Binding a hydrophobic patch on a bacterial COQ10 START domain protein

How do you cover a greasy patch of protein surface when charged and polar groups sit right beside it? That is the problem posed by our target, a bacterial Coenzyme Q-binding protein COQ10 START domain-containing protein. We follow a ranked series of variants of a 91-residue minibinder, comparing each with the running best. All structures and binding outcomes here are computed, and none is measured.

The target: MGTSLKEIWPGASRKSDCMAAKGHSGEWRSTRYCVRQKMPTVDTSIWIEAPLEKVYAIAKESEAYPEYMKDVQSVTPVERDGNRLVADWVGVVPQFLLKVRWRQEEVWDDATTSSKFRQLEGDYDQMDGAWTFREENGGTRFDQTMSYEYNVPTLGPLVKKVIHGIVRKNLENIGDAIKARAEAK

The starting binder: SEYAEKIAETLFHASILLTALKILIKRYKEEGGDIPENKKKIKANKKIKKAIKIYFKNPSDDTLENLQKVQKKNEDLFEFEFRDDDTVDDD

Predicted starting complex, target first:
């Protein structure tokens, strides 16, 4: 699935940036969004030359990801209830000497060939995302979106750019791996 | 201690940023270090890298403030995209 960035950010602050707008008296009464600025979001899309049902079935088997995804070290089920899986994930980013751990809930919807996932446990803000699979041009379009929040007090702006790039690459690698597996004989 | 925890947290973030800076500098040199836009990006990223190293060699309010200034002045030339063929080498 995705890599949880919350486990590599010790000491991240809570949702204080969600409430920054409350101190501004001018237009204060118009809207009470908890979001001062949007969470960083990564979107990826890949076309796979394989039938939708095959791609979807491969993608649903997240427990198999460590067998063919270089960035996923382990996926260990904790709780399963139908199309809902809670598992402990370990991901790696060797160039950064990173090993990231998170507990993830994923819920699959067979009727729409989609899933939603989120981090259940971490020291930081939220991480959530969605996968969609649809038939396109005789193959399958696989779309991933992931939103996450964290606070980095000292080197924040540039570290946020690096984390964004790492997350994007991880999602691209997942798509490439599922594509390769689905297109293999 | 609280100070030890704060320093460890900052070191972790710095290691991520230093790794990214090494990747970017190497990439721009390999793609054409004499190309003016790449020279500008190499120079900017090296300034950030130097400011980080100075801060960790002599942690202080002054070196931290300089690091934050250097980051802000050069952030538009910091464009990180992680690629399959990225590797980390010494400068």
């Amino acid at each position: 699935m995705g890599t949880s960035l919350k486990e590599i950010w010790p000491g991240a602050s809570r949702k204080s940036d969600c409430m920054a707008a409350k101190g501004h008296s001018g237009e204060w009464r118009s809207t009470r969004y908890c979001v001062r600025q949007k969470m960083p979001t990564v979107d990826t899309s890949i076309w796979i030359e394989a039938p939708l049902e095959k791609v979807y079935a491969i993608a649903k088997e997240s427990e198999a990801y460590p067998e063919y995804m270089k960035d996923v070290q382990s996926v260990t089920p904790v709780e399963r209830d139908g199309n809902r899986l809670v598992a402990d994930w370990v991901g790696v980013v060797p160039q950064f000497l990173l090993k990231v751990r998170w507990r993830q809930e994923e819920v699959w919807d067979d009727a729409t060939t989609s899933s939603k996932f989120r981090q259940l446990e971490g020291d930081y803000d939220q991480m959530d995302g969605a996968w969609t699979f649809r038939e396109e041009n005789g193959g399958t379009r696989f779309d991933q979106t992931m939103s996450y929040e964290y606070n980095v007090p000292t080197l924040g702006p540039l570290v946020k750019k690096v984390i964004h790039g790492i997350v994007r690459k991880n999602l691209e690698n997942i798509g490439d791996a599922i594509k390769a597996r689905a297109e293999a004989k | 201690s609280e100070y030890a925890e704060k320093i460890a947290e900052t070191l972790f973030h710095a290691s991520i940023l230093l790794t990214a800076l090494k990747i970017l500098i190497k990439r721009y040199k390999e793609e054409g270090g004499d190309i003016p836009e790449n020279k500008k990006k190499i120079k900017a990223n090296k300034k950030i890298k130097k400011a980080i190293k100075i801060y960790f060699k002599n942690p202080s309010d002054d070196t931290l403030e300089n690091l934050q200034k250097v980051q802000k002045k050069n952030e538009d030339l910091f464009e990180f995209e992680f690629r399959d063929d990225d590797t980390v080498d010494d400068d």

At the start, the binder's first helix lies across target F96, V162 and their neighbors. Its third helix meets target L155 and L158, and the loop that follows reaches target Q95, F96, K161 and K169.

Step 1. We begin with Q71->M in the binder's third helix, where the glutamine rests against target L155 and L158. The complex with this variant is predicted to hold together far less tightly than the running best. No reliable pose emerges, so we can only suspect that the polar amide offers something methionine lacks.

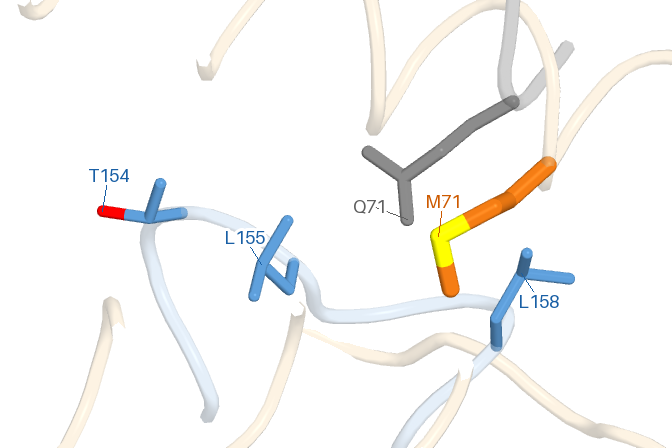
Q71->M laid onto the earlier pose, with the old side chain gray, the new one orange, and target T154, L155 and L158 blue. In every panel, a dashed line is a polar contact in that particular model; the discussion ignores those that don't recur across predictions.

Step 2. Q71->L puts a branched hydrocarbon in place of the same glutamine, beside target L155 and L158. In terms of predicted binding, this is a long way backward from the running best. The binder cannot be placed with confidence, which suggests that neighboring leucines are not reason enough to add another.

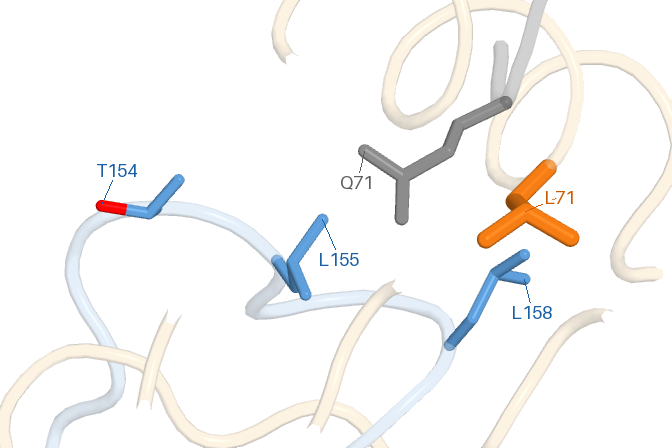
Q71->L laid onto the earlier pose, beside target T154, L155 and L158.

Step 3. In the binder's loop, D84->L replaces an aspartate that forms a salt bridge with target K169. Think of it as a large downgrade to modelled binding. There is no dependable pose to inspect, but leucine cannot pair with lysine's positive charge, and that is the likely cost.

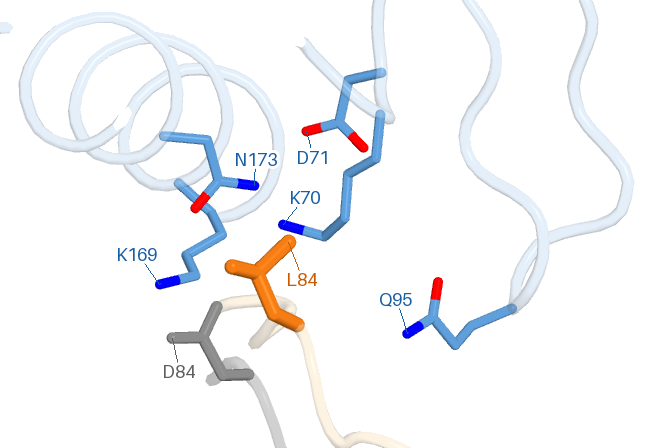
D84->L laid onto the earlier pose, near target K70, Q95, K169 and N173.

Step 4. Q71->F offers target L155 and L158 an aromatic ring instead of the glutamine they touch. With it in place, the binder is predicted to underperform the running best by a wide margin. Its placement is uncertain, and the missing amide may again matter, perhaps with bulk adding to the trouble.

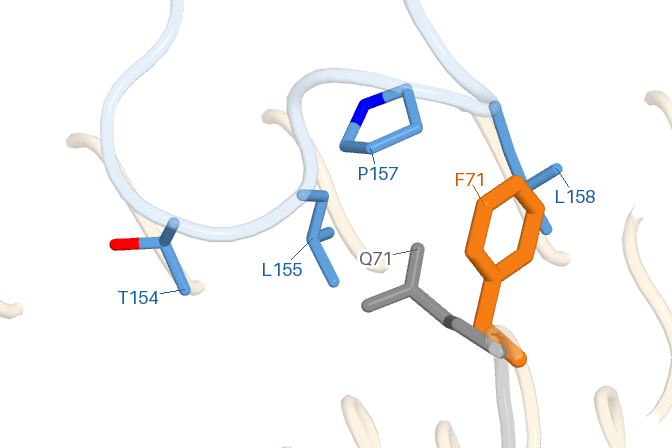
Q71->F laid onto the earlier pose, with target T154, L155, P157 and L158.

Step 5. Q68->H changes a third-helix glutamine that has no consistent contact with the target. Predicted binding after this replacement is about the same, so we keep the glutamine. The histidine makes a hydrogen bond to the backbone of target T154, which may only repay the cost of giving up bonds to water.

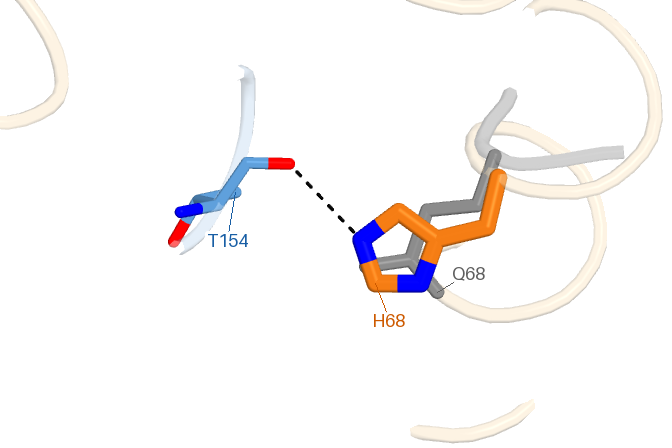
Q68->H, shown with target T154.

Step 6. In the first helix, H13->I replaces a histidine lying against target V152. In comparison to the running best, this binder shows essentially no change in computed affinity, and the histidine stays. Isoleucine still meets V152, while binder I48 loses touch with target L158. Either side chain seems able to supply the packing here.

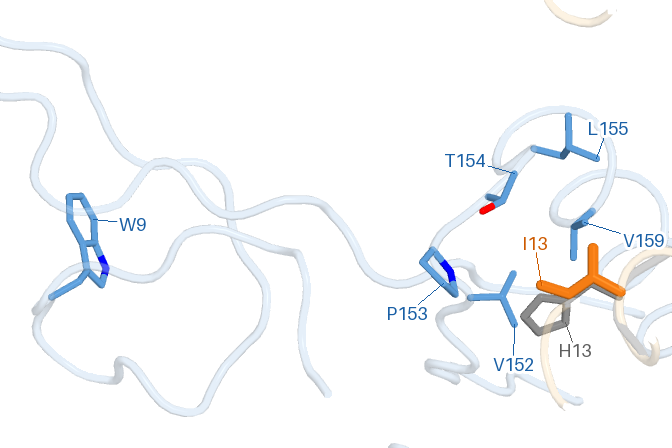
H13->I among target W9, V152, T154, L155 and V159.

Step 7. T19->W greatly enlarges a first-helix residue that touches target F96. The modelled complex holds about as tightly as the running best, which is still the starting design. Tryptophan reaches target F96 and V162, binder F12 picks up target L5, and binder Q68 bonds to the backbone of target T154. But binder A20, I23 and F80 all lose F96, so gains and losses plausibly cancel.

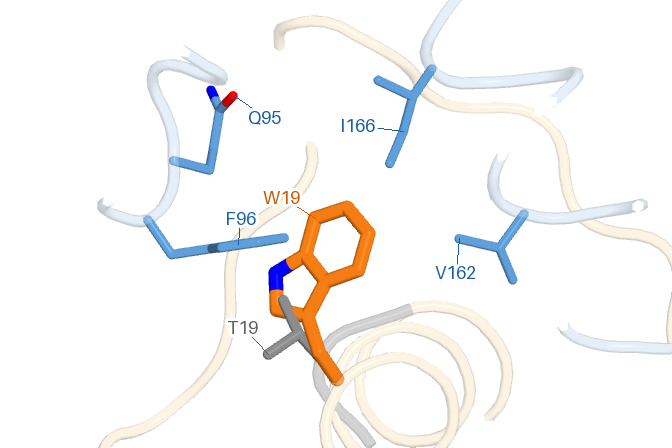
T19->W with target Q95, F96, V162 and I166.

Step 8. F82->L trims a loop phenylalanine that contacts target V93, Q95, F96, I166 and K169. In terms of predicted binding, this is an improvement, and it becomes the running best. Leucine keeps Q95, F96 and K169 while giving up V93 and I166. The contacts alone do not explain the gain, though a smaller side chain may settle more comfortably here.

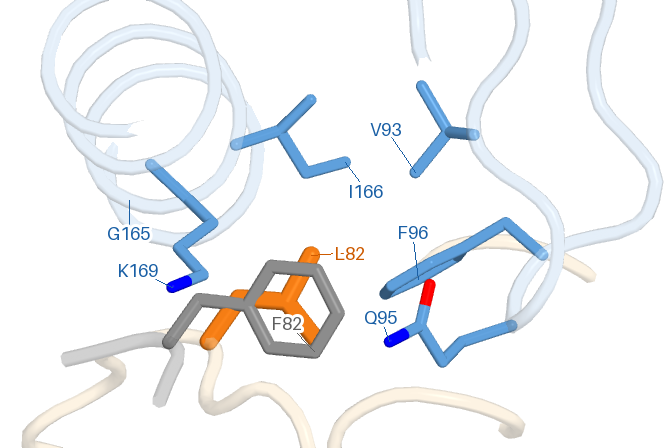
F82->L with target V93, Q95, F96, I166 and K169.

Step 9. With L82 carried forward, Q71->A shortens the binder glutamine, which now leans on target L158 alone. Think of this as a severe downgrade to predicted binding. No trustworthy pose results. Since alanine is small, crowding cannot be the whole story at this position, and glutamine itself appears to contribute.

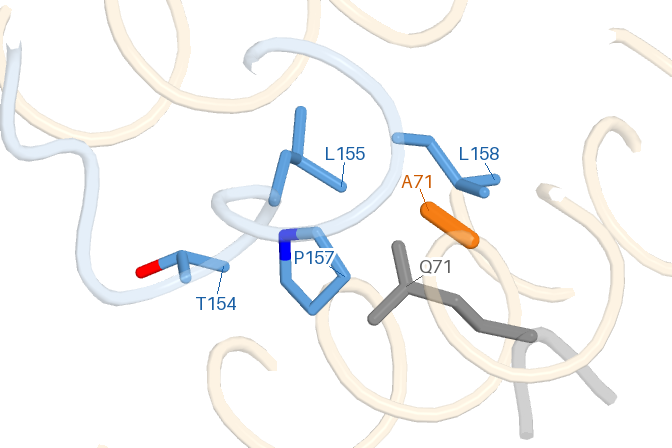
Q71->A laid onto the earlier pose, near target T154, L155, P157 and L158.

Step 10. I23->L moves the branch point of a first-helix side chain that sits against target F96. With leucine in place, the binder is expected to underperform the running best. The F96 contact survives, and binder V88 gains one with target Q95, so the contacts give no clear reason. Isoleucine's shape may simply fit better.

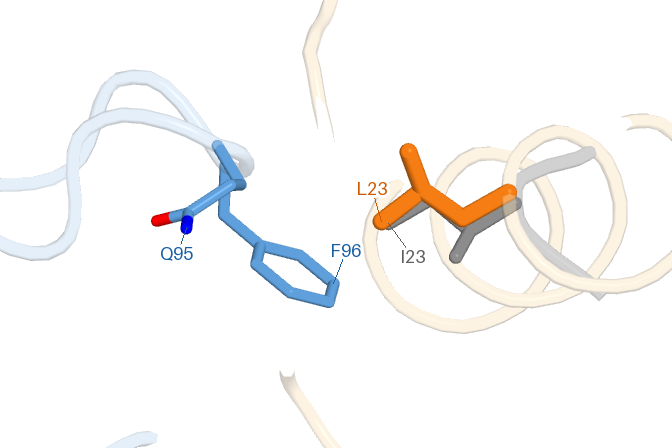
I23->L beside target Q95 and F96.

Step 11. L17->V shortens a first-helix leucine nestled among target L155, L158 and V159. Predicted binding after this replacement is probably weaker, and we keep the leucine. Valine holds L158 and V159 but misses L155, which binder I52 now touches, and binder I48 loses L158. The shorter side chain may fill this hydrophobic space less well.

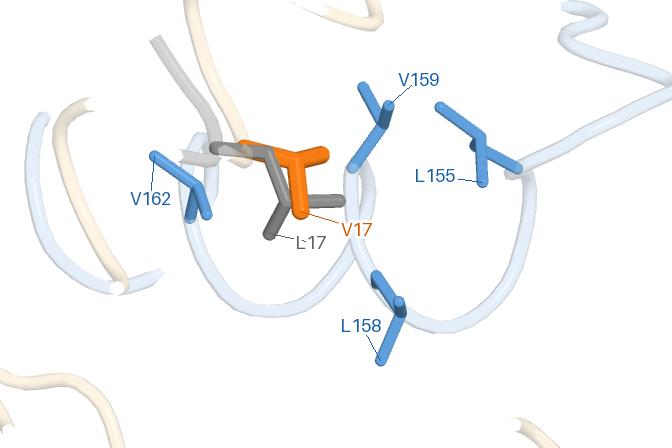
L17->V among target L155, L158, V159 and V162.

Step 12. A14->L enlarges a first-helix alanine that only grazes target L155. In comparison to the running best, this binder shows a loss of computed affinity. It adopts a different pose, with the leucine against target L5. One reading is that the original arrangement has little room for a larger residue here.

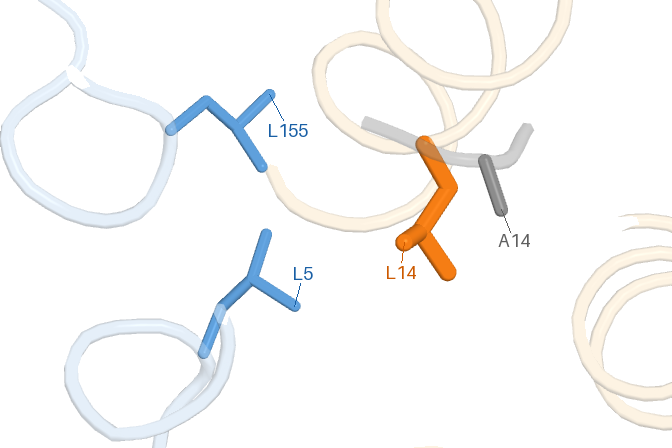
A14->L with target L5 and L155.

Step 13. In the third helix, L67->N puts a polar amide where leucine meets target L155. The complex is predicted to be far less tight than the running best, and no convincing pose is found. The two side chains are broadly similar in size, so the likely problem is the loss of a hydrophobic partner for L155.

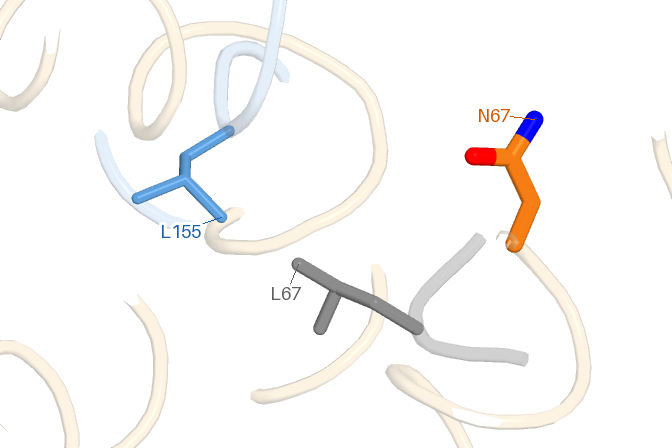
L67->N laid onto the earlier pose, next to target L155.

Step 14. Q71->W exchanges the binder glutamine on target L158 for the largest side chain available. In terms of modelled binding, it is a major setback from the running best. The binder sits differently, with tryptophan against target I8. Presumably the indole cannot do glutamine's job in the original arrangement.

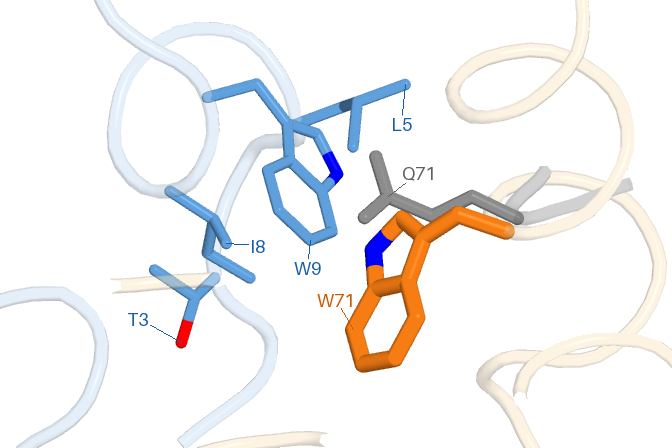
Q71->W with the old binder laid onto the new pose, near target T3, L5, I8 and W9.

Step 15. Q71->L returns, now alongside binder L82, replacing the glutamine that touches target L158. Think of it as a downgrade to expected binding. The pose shifts and the leucine finds no lasting partner. Binder H13 gains target L155 and binder V88 gains target Q95, but binder A20 and I23 leave target F96, and binder I48 leaves L158. Glutamine may help position the helices, although no hydrogen bond from it to the target is seen.

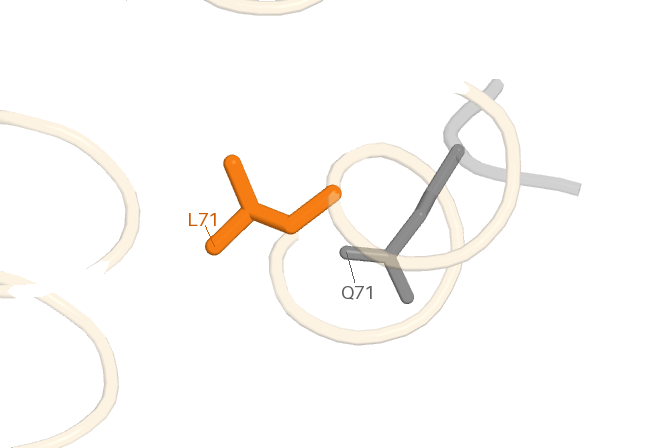
Q71->L with the old binder laid onto the new pose and no target residue close enough to draw.

Step 16. Y3->E puts a negative charge near the start of the first helix, where tyrosine makes no regular contact with the target. With it in place, the binder is predicted to outperform the running best, and we keep it. Glutamate has no steady partner on the target either, while binder L17 loses target L155 and V159, and binder I48 loses target L158. The contacts do not explain the gain. Glutamate often stabilizes the amino end of a helix, so the benefit may lie within the binder.

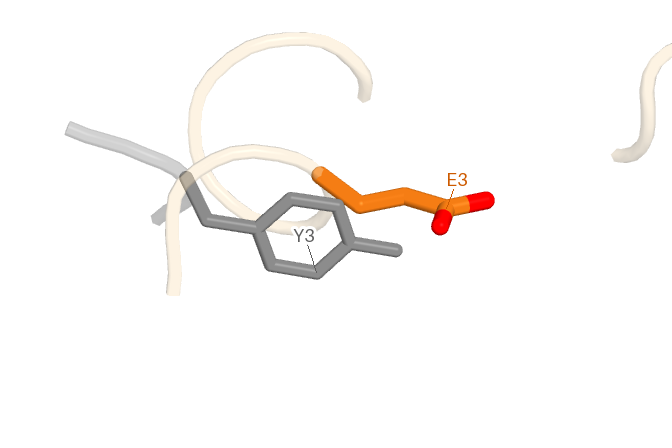
Y3->E, with no target residue close enough to draw.

The best design overall carries Y3->E/F82->L. It is predicted to bind far better than the start, and its interface is modelled with confidence.

Its sequence: SEEAEKIAETLFHASILLTALKILIKRYKEEGGDIPENKKKIKANKKIKKAIKIYFKNPSDDTLENLQKVQKKNEDLFEFELRDDDTVDDD

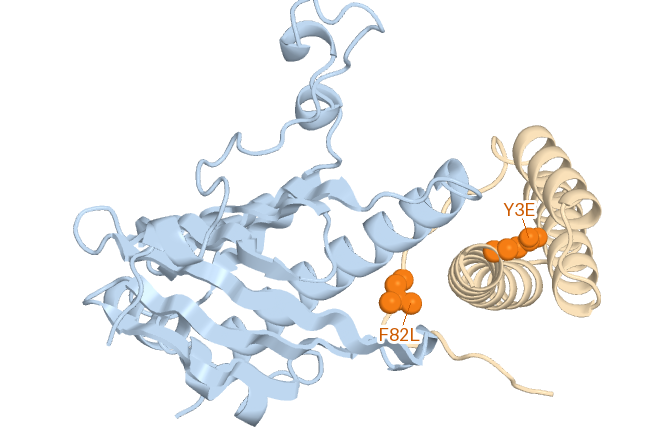
The whole final complex, with the target pale blue, the binder pale orange, and the side chains changed by Y3->E/F82->L as orange spheres.

So what does this target want? The predictions favor a close-fitting hydrophobic face. Binder I16, A20 and F80 cover target F96 and V162, with binder T19 and I23 also on F96. Binder L17 and F78 meet target L158, binder L67 covers target L155, and binder F12 rests on target L98. Shape counts, with leucine preferred to phenylalanine at binder position 82, isoleucine to leucine at 23, and probably leucine to valine at 17.

The predictions also favor particular polar residues on the binder: glutamine at 71 beside target L158, aspartate at 84 to pair with target K169, and glutamate at 3, away from the interface. In the final model, hydrogen bonds link binder T10 and Q68 to target T154, binder H13 to target Y150, and the backbone of binder F78 to target K161. Binder positions 13, 19 and 68 each tolerate the one alternative tried, without gaining from it. What the predictions advise against is added bulk at 14, a polar residue such as asparagine at 67, and trading Q71 or D84 for a hydrophobic side chain.